# Designing a minibinder against FlgC

The target was the flagellar basal-body rod protein FlgC from Gammaproteobacteria.

Target sequence: MSMIDGINAAASGMIAQAQRLNLISSNIANANTVSSSEKESFKALVPVFKTMNSGDAQGVVVTKIIKSAAPSKAMYAPNNPLADSNGYVYGSNVDNNEMAADLISAQASYATDVKVLKILNELRDSTIKAMNN

Starting binder sequence: DLNFKGLDEFEKKYIKKIEKELSKEQVEEIKEMVKYFKKKAKGNIAINILIKKLLIEKAEALKNPENPKWAEIFEKLKKKIEEAIKDL

Predicted starting complex, target first:
């Protein structure tokens, strides 16, 4: 495994976690939106990861962003201007506890990716010195 | 939260390469080291990249005992991986 391939793979992971953080932030920002129908309700954005190879180094990329298939919550609120003919409004399908856990996980993974990149750069420098002596 | 398949394939190929250059005891030492760190890494792809490098650096240190700089690189990398794993 070349050092360039290892660095590229680690960087892909860092980029993927940053994209995941952006999606989590969007989900949190829209978690409490209401709409007049389930079809129009906000659906949680979910990244689809795929492995990426740089030589013998394996990284990861976000290949697409999909909407969660979970049903949105129907809430009885007949006085709400958005209520349907049955008196219901529809919230998002965002699970706030899941988003909080995902946020912590994504931040931790991003921090680990930064550390790994630093370690790989230091290793590259040390290996060059050992080979030259 | 990501798969570790790439590390297993790399280890398999690399071990076959070094079996011709190192003793059975040395190869087994490398396998046990990789097994230990794979378990600690919990499938983290970034840490698995470091484990691949650790495998290579250990093999180089064993192949070049006359040059202590290889062993120093291995020990430094091992320590940094252990520190990074604590934060998982």
């Amino acid at each position: 495994m070349s050092m360039i391939d290892g660095i590229n793979a680690a960087a892909s992971g860092m980029i993927a976690q940053a994209q995941r953080l952006n999606l989590i932030s969007s989900n949190i920002a829209n978690a409490n939106t209401v709409s007049s129908s389930e079809k129009e309700s906000f659906k949680a954005l979910v990244p689809v990861f795929k492995t990426m190879n740089s030589g013998d180094a394996q990284g990861v990329v976000v290949t697409k962003i999909i909407k969660s298939a979970a049903p949105s919550k129907a809430m009885y609120a007949p006085n709400n201007p958005l209520a349907d003919s049955n008196g219901y409004v529809y919230g998002s399908n965002v699970d706030n506890n899941e988003m909080a856990a995902d946020l912590i996980s994504a931040q931790a993974s991003y921090a680990t990716d930064v550390k790994v990149l630093k370690i790989l750069n230091e290793l590259r420098d040390s290996t060059i010195k050992a080979m030259n002596n | 939260d990501l798969n570790f398949k790439g590390l297993d394939e790399f280890e398999k190929k690399y071990i076959k390469k070094i079996e011709k250059e190192l003793s059975k005891e040395q190869v087994e030492e490398i396998k046990e080291m990789v097994k230990y760190f794979k378990k600690k890494a919990k499938g983290n792809i970034a840490i698995n990249i470091l484990i691949k490098k650790l495998l290579i650096e250990k093999a180089e240190a064993l192949k070049n005992p006359e040059n202590p700089k290889w062993a120093e690189i291995f020990e430094k990398l091992k320590k940094k991986i252990e520190e990074a794993i604590k934060d998982l």

Every structure and binding outcome described here was predicted by computation, and none was measured.

## The binder's N-terminal region and helix 3

The first variant put leucine in place of Phe10, a residue in the binder's helix 1 that rested against the target's Met1 and Asp56. The interface was predicted to bind far worse than that of the starting design. No reliable bound arrangement emerged, so perhaps the smaller leucine could not fill the space left by the ring. The starting design remained the template, the best design so far and the basis for the next variant.

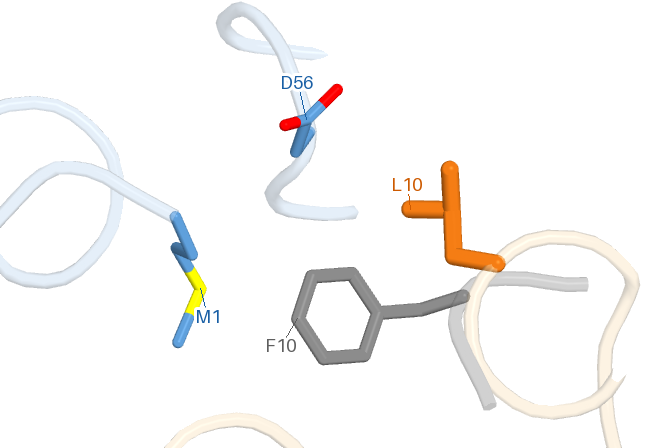
Leucine in place of Phe10 near the target's Met1 and Asp56, with the old side chain gray, the new one orange and target residues blue. Here and below, any dashes link polar atoms that lie close in one sampled model; only those that persist from model to model count as bonds in the text.

Next came valine in place of Ile45, which grazed the target's Gln58 and Val60 from helix 3. This variant's predicted engagement faded relative to the template. Valine reached only Gln58, and the backbone hydrogen bond from the binder's Gly6 to that residue disappeared. Isoleucine's extra carbon may have helped seat the binder on this target strand.

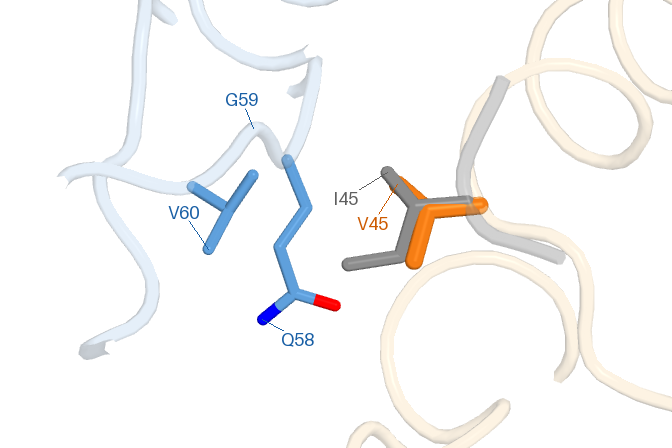
Valine in place of Ile45, beside the target's Gln58, Gly59 and Val60.

Histidine in place of Asp1 altered the binder's first residue, which had no lasting contact with the target. The variant lost predicted affinity. Histidine made no lasting contact either, so the contacts leave this result unexplained.

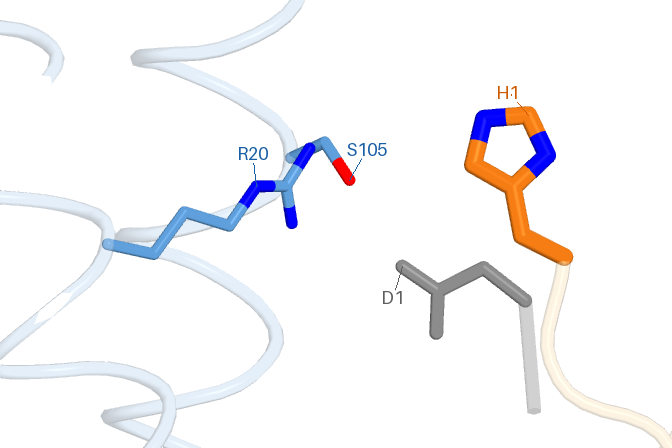
Histidine in place of Asp1, shown with the target's Arg20 and Ser105.

Leucine in place of Ile45 was paired with glutamine in place of Lys52, both in helix 3. Ile45 had brushed the target's Gln58 and Val60, while Lys52 lay against the target's Met1 and hydrogen-bonded to the backbone of its Asp56. Against the template, modelled binding was far weaker. The binder could not be placed with confidence. Losing lysine's hydrogen bond may have mattered, but neither mutation can be blamed alone.

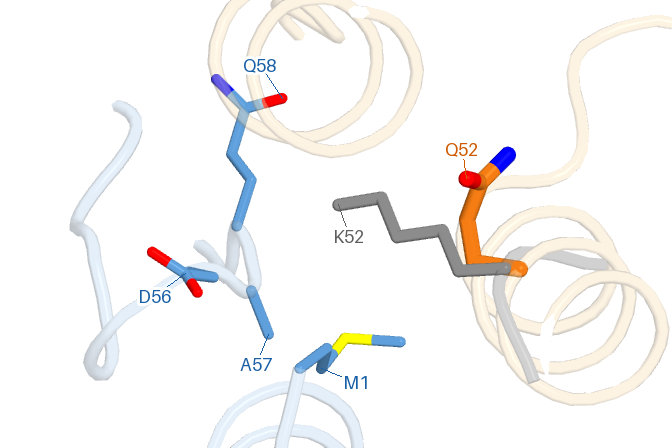
Glutamine in place of Lys52, near the target's Met1, Asp56, Ala57 and Gln58.

## Helices 3 and 4 along the target's C-terminal helix

Arginine in place of Ala46 enlarged a helix 3 residue that sat against the target's Asp113 and Val116. In the prediction, the mutation seemed inconsequential for binding, and it was not kept. Arginine formed a salt bridge with the target's Asp113 and reached its Ser109 and Thr112, while the binder's Ile47 let go of Thr112. The new charge pair may have been offset by the rearranged packing.

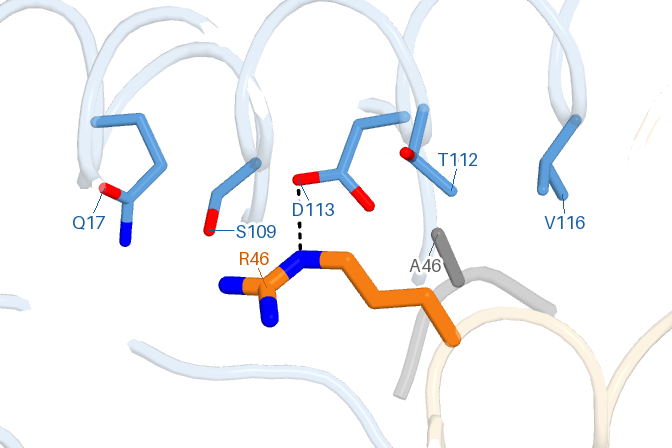
Arginine in place of Ala46, among the target's Ser109, Thr112, Asp113 and Val116.

The binder was then changed by valine in place of Leu50, a helix 3 residue nestled among the target's Val116, Ile119 and Leu120. What followed was impaired binding in the model. Valine retained only Leu120, and new contacts elsewhere did not compensate. This hydrophobic patch probably needed leucine's reach.

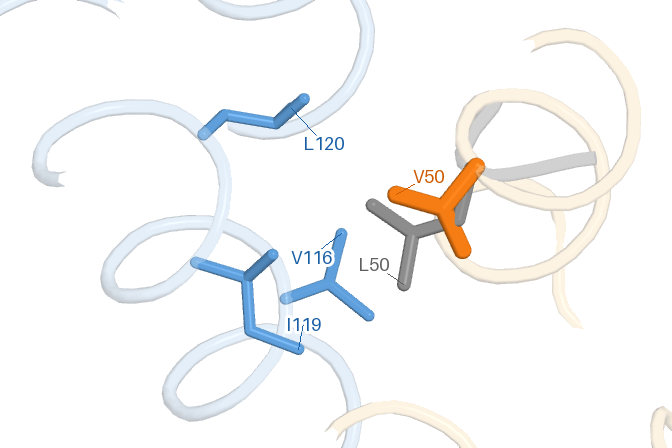
Valine in place of Leu50, facing the target's Val116, Ile119 and Leu120.

In helix 4, glutamate went in place of Lys80, which lay along the target's Ile119 and formed a salt bridge with its Glu122. The resulting interface was predicted to bind worse. The model settled on no trustworthy arrangement, plausibly because two negative charges now faced each other.

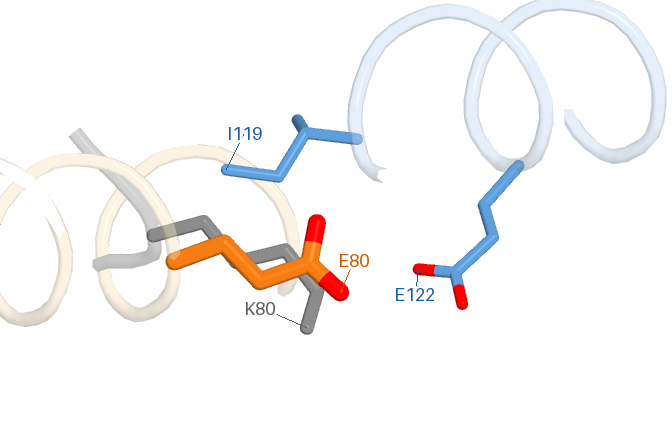
Glutamate in place of Lys80, opposite the target's Ile119 and Glu122.

Methionine in place of Lys80 offered the same two target residues a long, uncharged side chain. Predicted engagement weakened relative to the template. Methionine touched both Ile119 and Glu122 but could not form the salt bridge. Together with the glutamate result, this suggested that the positive charge itself was useful.

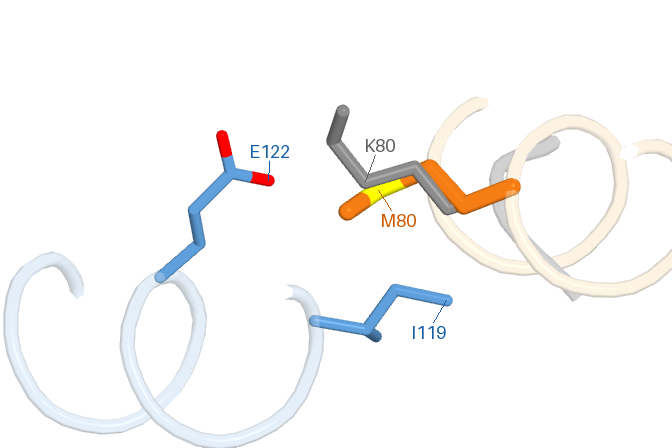
Methionine in place of Lys80, with the target's Ile119 and Glu122.

Isoleucine in place of Ala46 returned to the small residue facing the target's Asp113 and Val116. This variant gained predicted affinity and became the template. Isoleucine kept both contacts and added the target's Ala10, Gly13 and Gly59. The binder shifted, and among other changes its Asn44 hydrogen-bonded to the target's Asp113. Alanine and glycine leave hollows on a protein surface, and a larger nonpolar side chain probably filled one here.

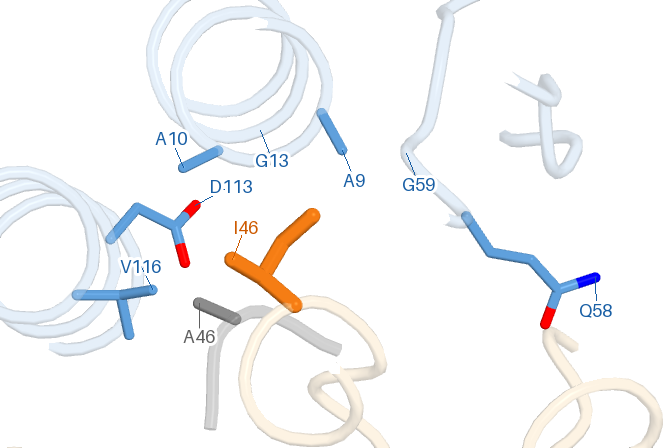
Isoleucine in place of Ala46, among the target's Ala10, Gly13, Gly59, Asp113 and Val116.

Asparagine in place of Ile46 presented a polar side chain of similar size to that same hollow. Compared with the new template, computed binding was weaker. Asparagine hydrogen-bonded to the target's Asp113 and the backbone of its Ala10, but lost touch with its Gly13 and Gly59. Those bonds apparently did not repay the lost packing and the cost of removing an amide from water.

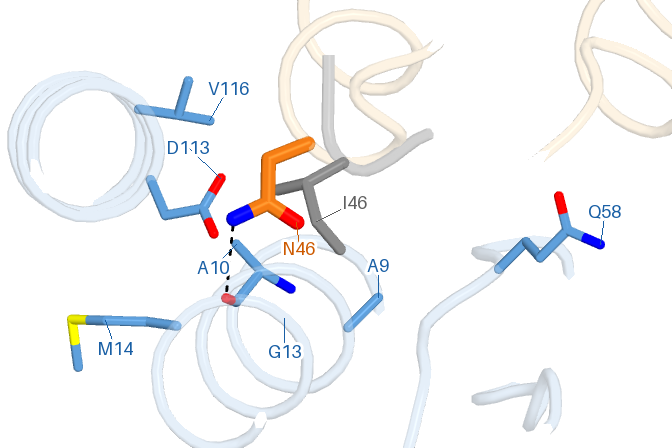
Asparagine in place of Ile46, near the target's Ala10, Gly13, Asp113 and Val116.

The next variant combined arginine in place of Asn44, the loop residue hydrogen-bonded to the target's Asp113, with glutamate in place of Lys80, the partner of the target's Ile119 and Glu122. The pair appeared highly unfavorable to predicted binding, and no dependable complex was found. The charge reversal had already hurt on the earlier template and likely contributed, while arginine's share remained unknown.

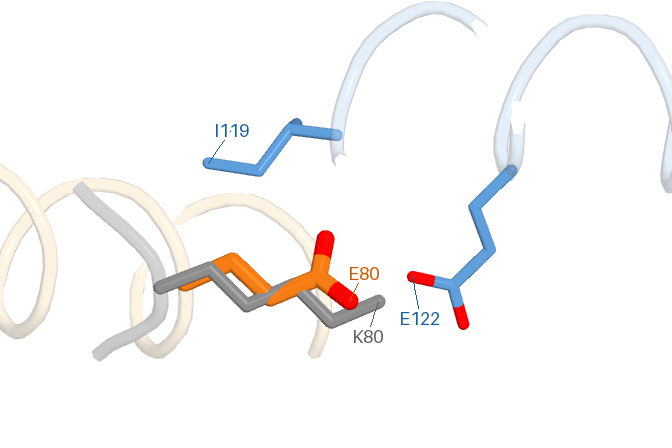
Glutamate in place of Lys80 in the paired variant, beside the target's Ile119 and Glu122.

Helix 4 then received valine in place of Ile81 and lysine in place of Glu83. The old residues only skimmed the target's Ile119 and Lys115, respectively. A large predicted impairment followed. Both light contacts persisted, but the binder's Ile45 lost the target's Thr51, and its Lys53 lost the target's Met3. Repulsion from Lys115 or looser packing inside the binder could have contributed, though the contacts do not explain so large a drop.

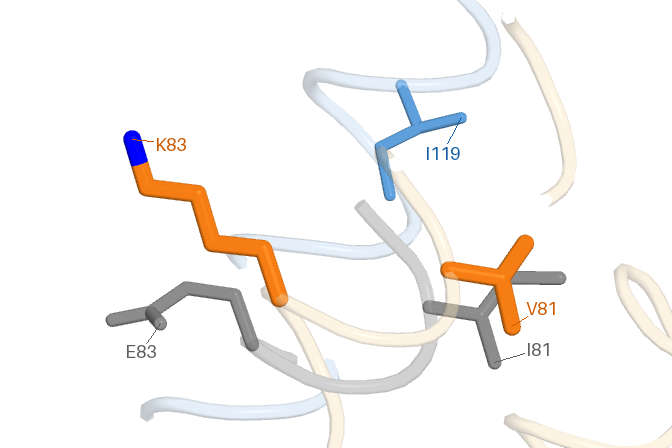
Valine in place of Ile81 and lysine in place of Glu83, with the target's Ile119.

## Helix 3 and the target's N-terminus

Phenylalanine went in place of Lys53, which leaned on the target's Met1, Met3 and Leu123. The interface was predicted to bind better, and this variant became the template. The ring kept those partners and added the target's Leu120. The binder shifted again, giving up the hydrogen bond from its Asn44 while its Phe10 settled against the target's Met1 and Asp56. A pocket of methionines and leucines probably suited a nonpolar ring better than a charged amine.

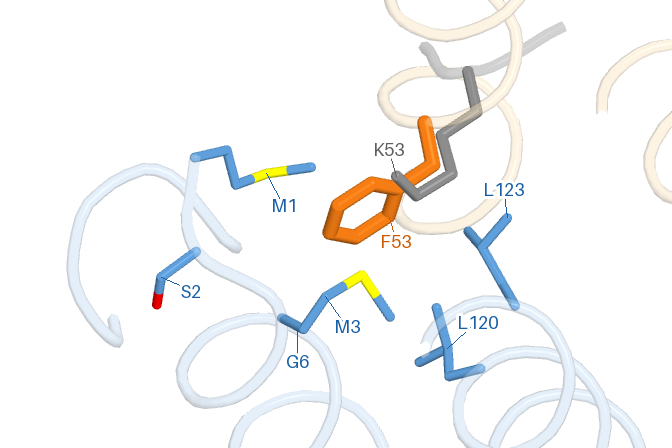
Phenylalanine in place of Lys53, among the target's Met1, Met3, Leu120 and Leu123.

One helical turn away, glutamine went in place of Ile49, which covered the target's Gly6, Ala9, Ala10 and Leu120. Predicted engagement faded sharply. Glutamine left that patch for the target's Ala57 and Gln58, hydrogen-bonding to the latter's backbone, and the binder's Ile46 lost the target's Gly13. The likely cost was the loss of hydrophobic packing across two target helices.

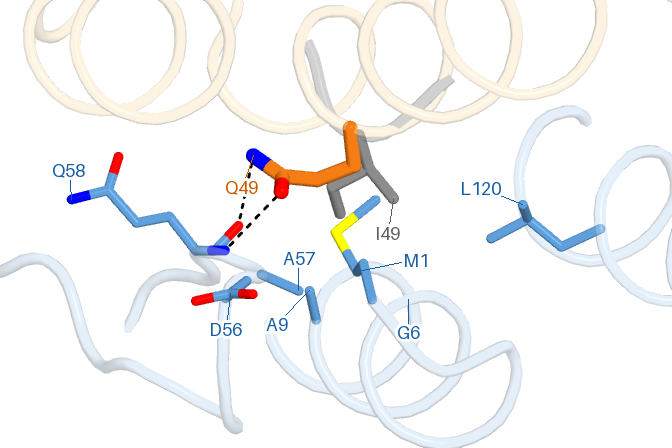
Glutamine in place of Ile49, near the target's Gly6, Ala9, Ala57, Gln58 and Leu120.

Tyrosine in place of Phe53 added a hydroxyl to the ring held by the target's Met1, Met3, Leu120 and Leu123. The variant lost computed affinity. Tyrosine kept all those contacts, touched the target's Gly6 and hydrogen-bonded to the backbone of its Ser2, so the contacts alone do not account for the loss. Burying the hydroxyl may have cost more than the bond returned.

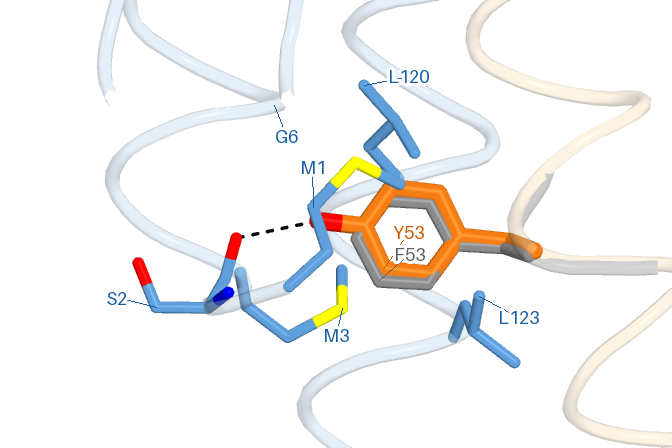
Tyrosine in place of Phe53, with the target's Met1, Ser2, Met3, Gly6, Leu120 and Leu123.

## The binder's C-terminal end and the target's strand

Leucine in place of Ala84, in helix 4, came with methionine in place of Leu88, at the binder's tail. The old residues made only glancing contact with the target's Ile119 and Thr112, respectively. Against the template, predicted binding was stronger, and both mutations were carried forward. Leu84 pressed against the target's Thr112 and Lys115, whereas Met88 found no stable partner. The added packing is a plausible cause, but the mutations were never tested apart.

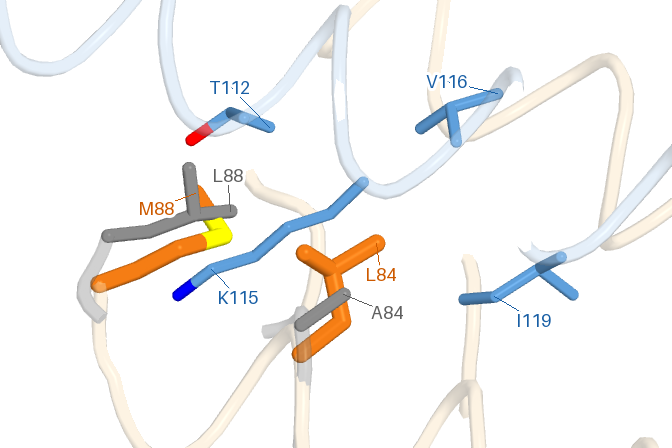
Leucine in place of Ala84 and methionine in place of Leu88, near the target's Thr112, Lys115, Val116 and Ile119.

Histidine in place of Ile45 was combined with tyrosine in place of Asp87. By now Ile45 sat against the target's Gln58 and Val60, while Asp87, in helix 4, formed a salt bridge with the target's Lys115. The combination seemed unfavorable to modelled binding. Histidine kept only Gln58, tyrosine made no lasting contact, and the binder's Lys52 lost its hydrogen bond to the target's Asp56. Poorer strand packing, the missing salt bridge or both could have been responsible.

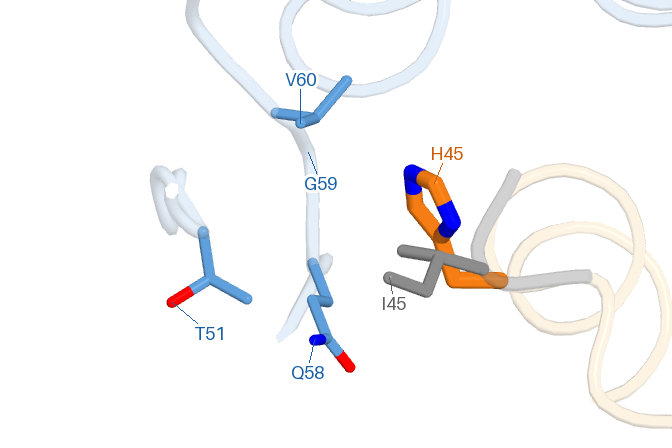
Histidine in place of Ile45, beside the target's Thr51, Gln58, Gly59 and Val60.

## The whole interface

The best design carried isoleucine in place of Ala46, phenylalanine in place of Lys53, leucine in place of Ala84 and methionine in place of Leu88. It was predicted to bind far better than the start, with a confidently modelled interface.

Final binder sequence: DLNFKGLDEFEKKYIKKIEKELSKEQVEEIKEMVKYFKKKAKGNIIINILIKFLLIEKAEALKNPENPKWAEIFEKLKKKIEELIKDM

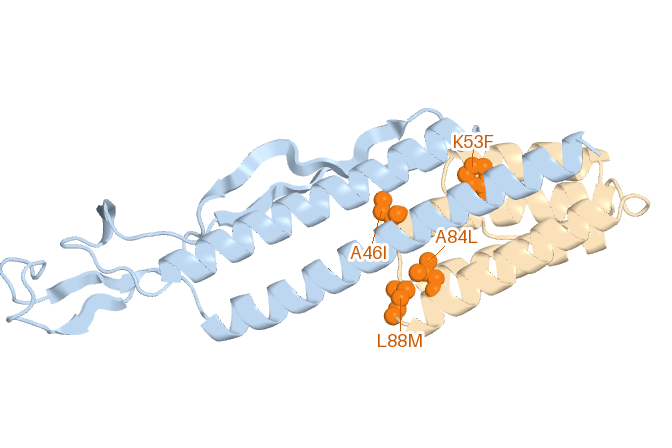
The final complex, with the target pale blue, the binder pale orange and side chains that differ from the start as orange spheres.

Against FlgC, the predictions favored a hydrophobic face on the binder's helix 3: isoleucines at 46 and 49 over the small residues of the target's N-terminal helix, leucine at 50 on its C-terminal helix, and phenylalanine at 53 among its methionines and leucines. The binder's Phe10 and Ile45 supported the edge of that face. On helix 4, the favored design paired Lys80 and Asp87 with the target's Glu122 and Lys115, with clearer evidence for Lys80, and the binder's Leu84 possibly added useful packing.

The predictions argued against shrinking the nonpolar side chains at binder positions 10, 45 and 50, and against removing the positive charge at 80. They also disfavored polar replacements for the hydrophobic residues at 46, 49 and 53, even when these made new hydrogen bonds.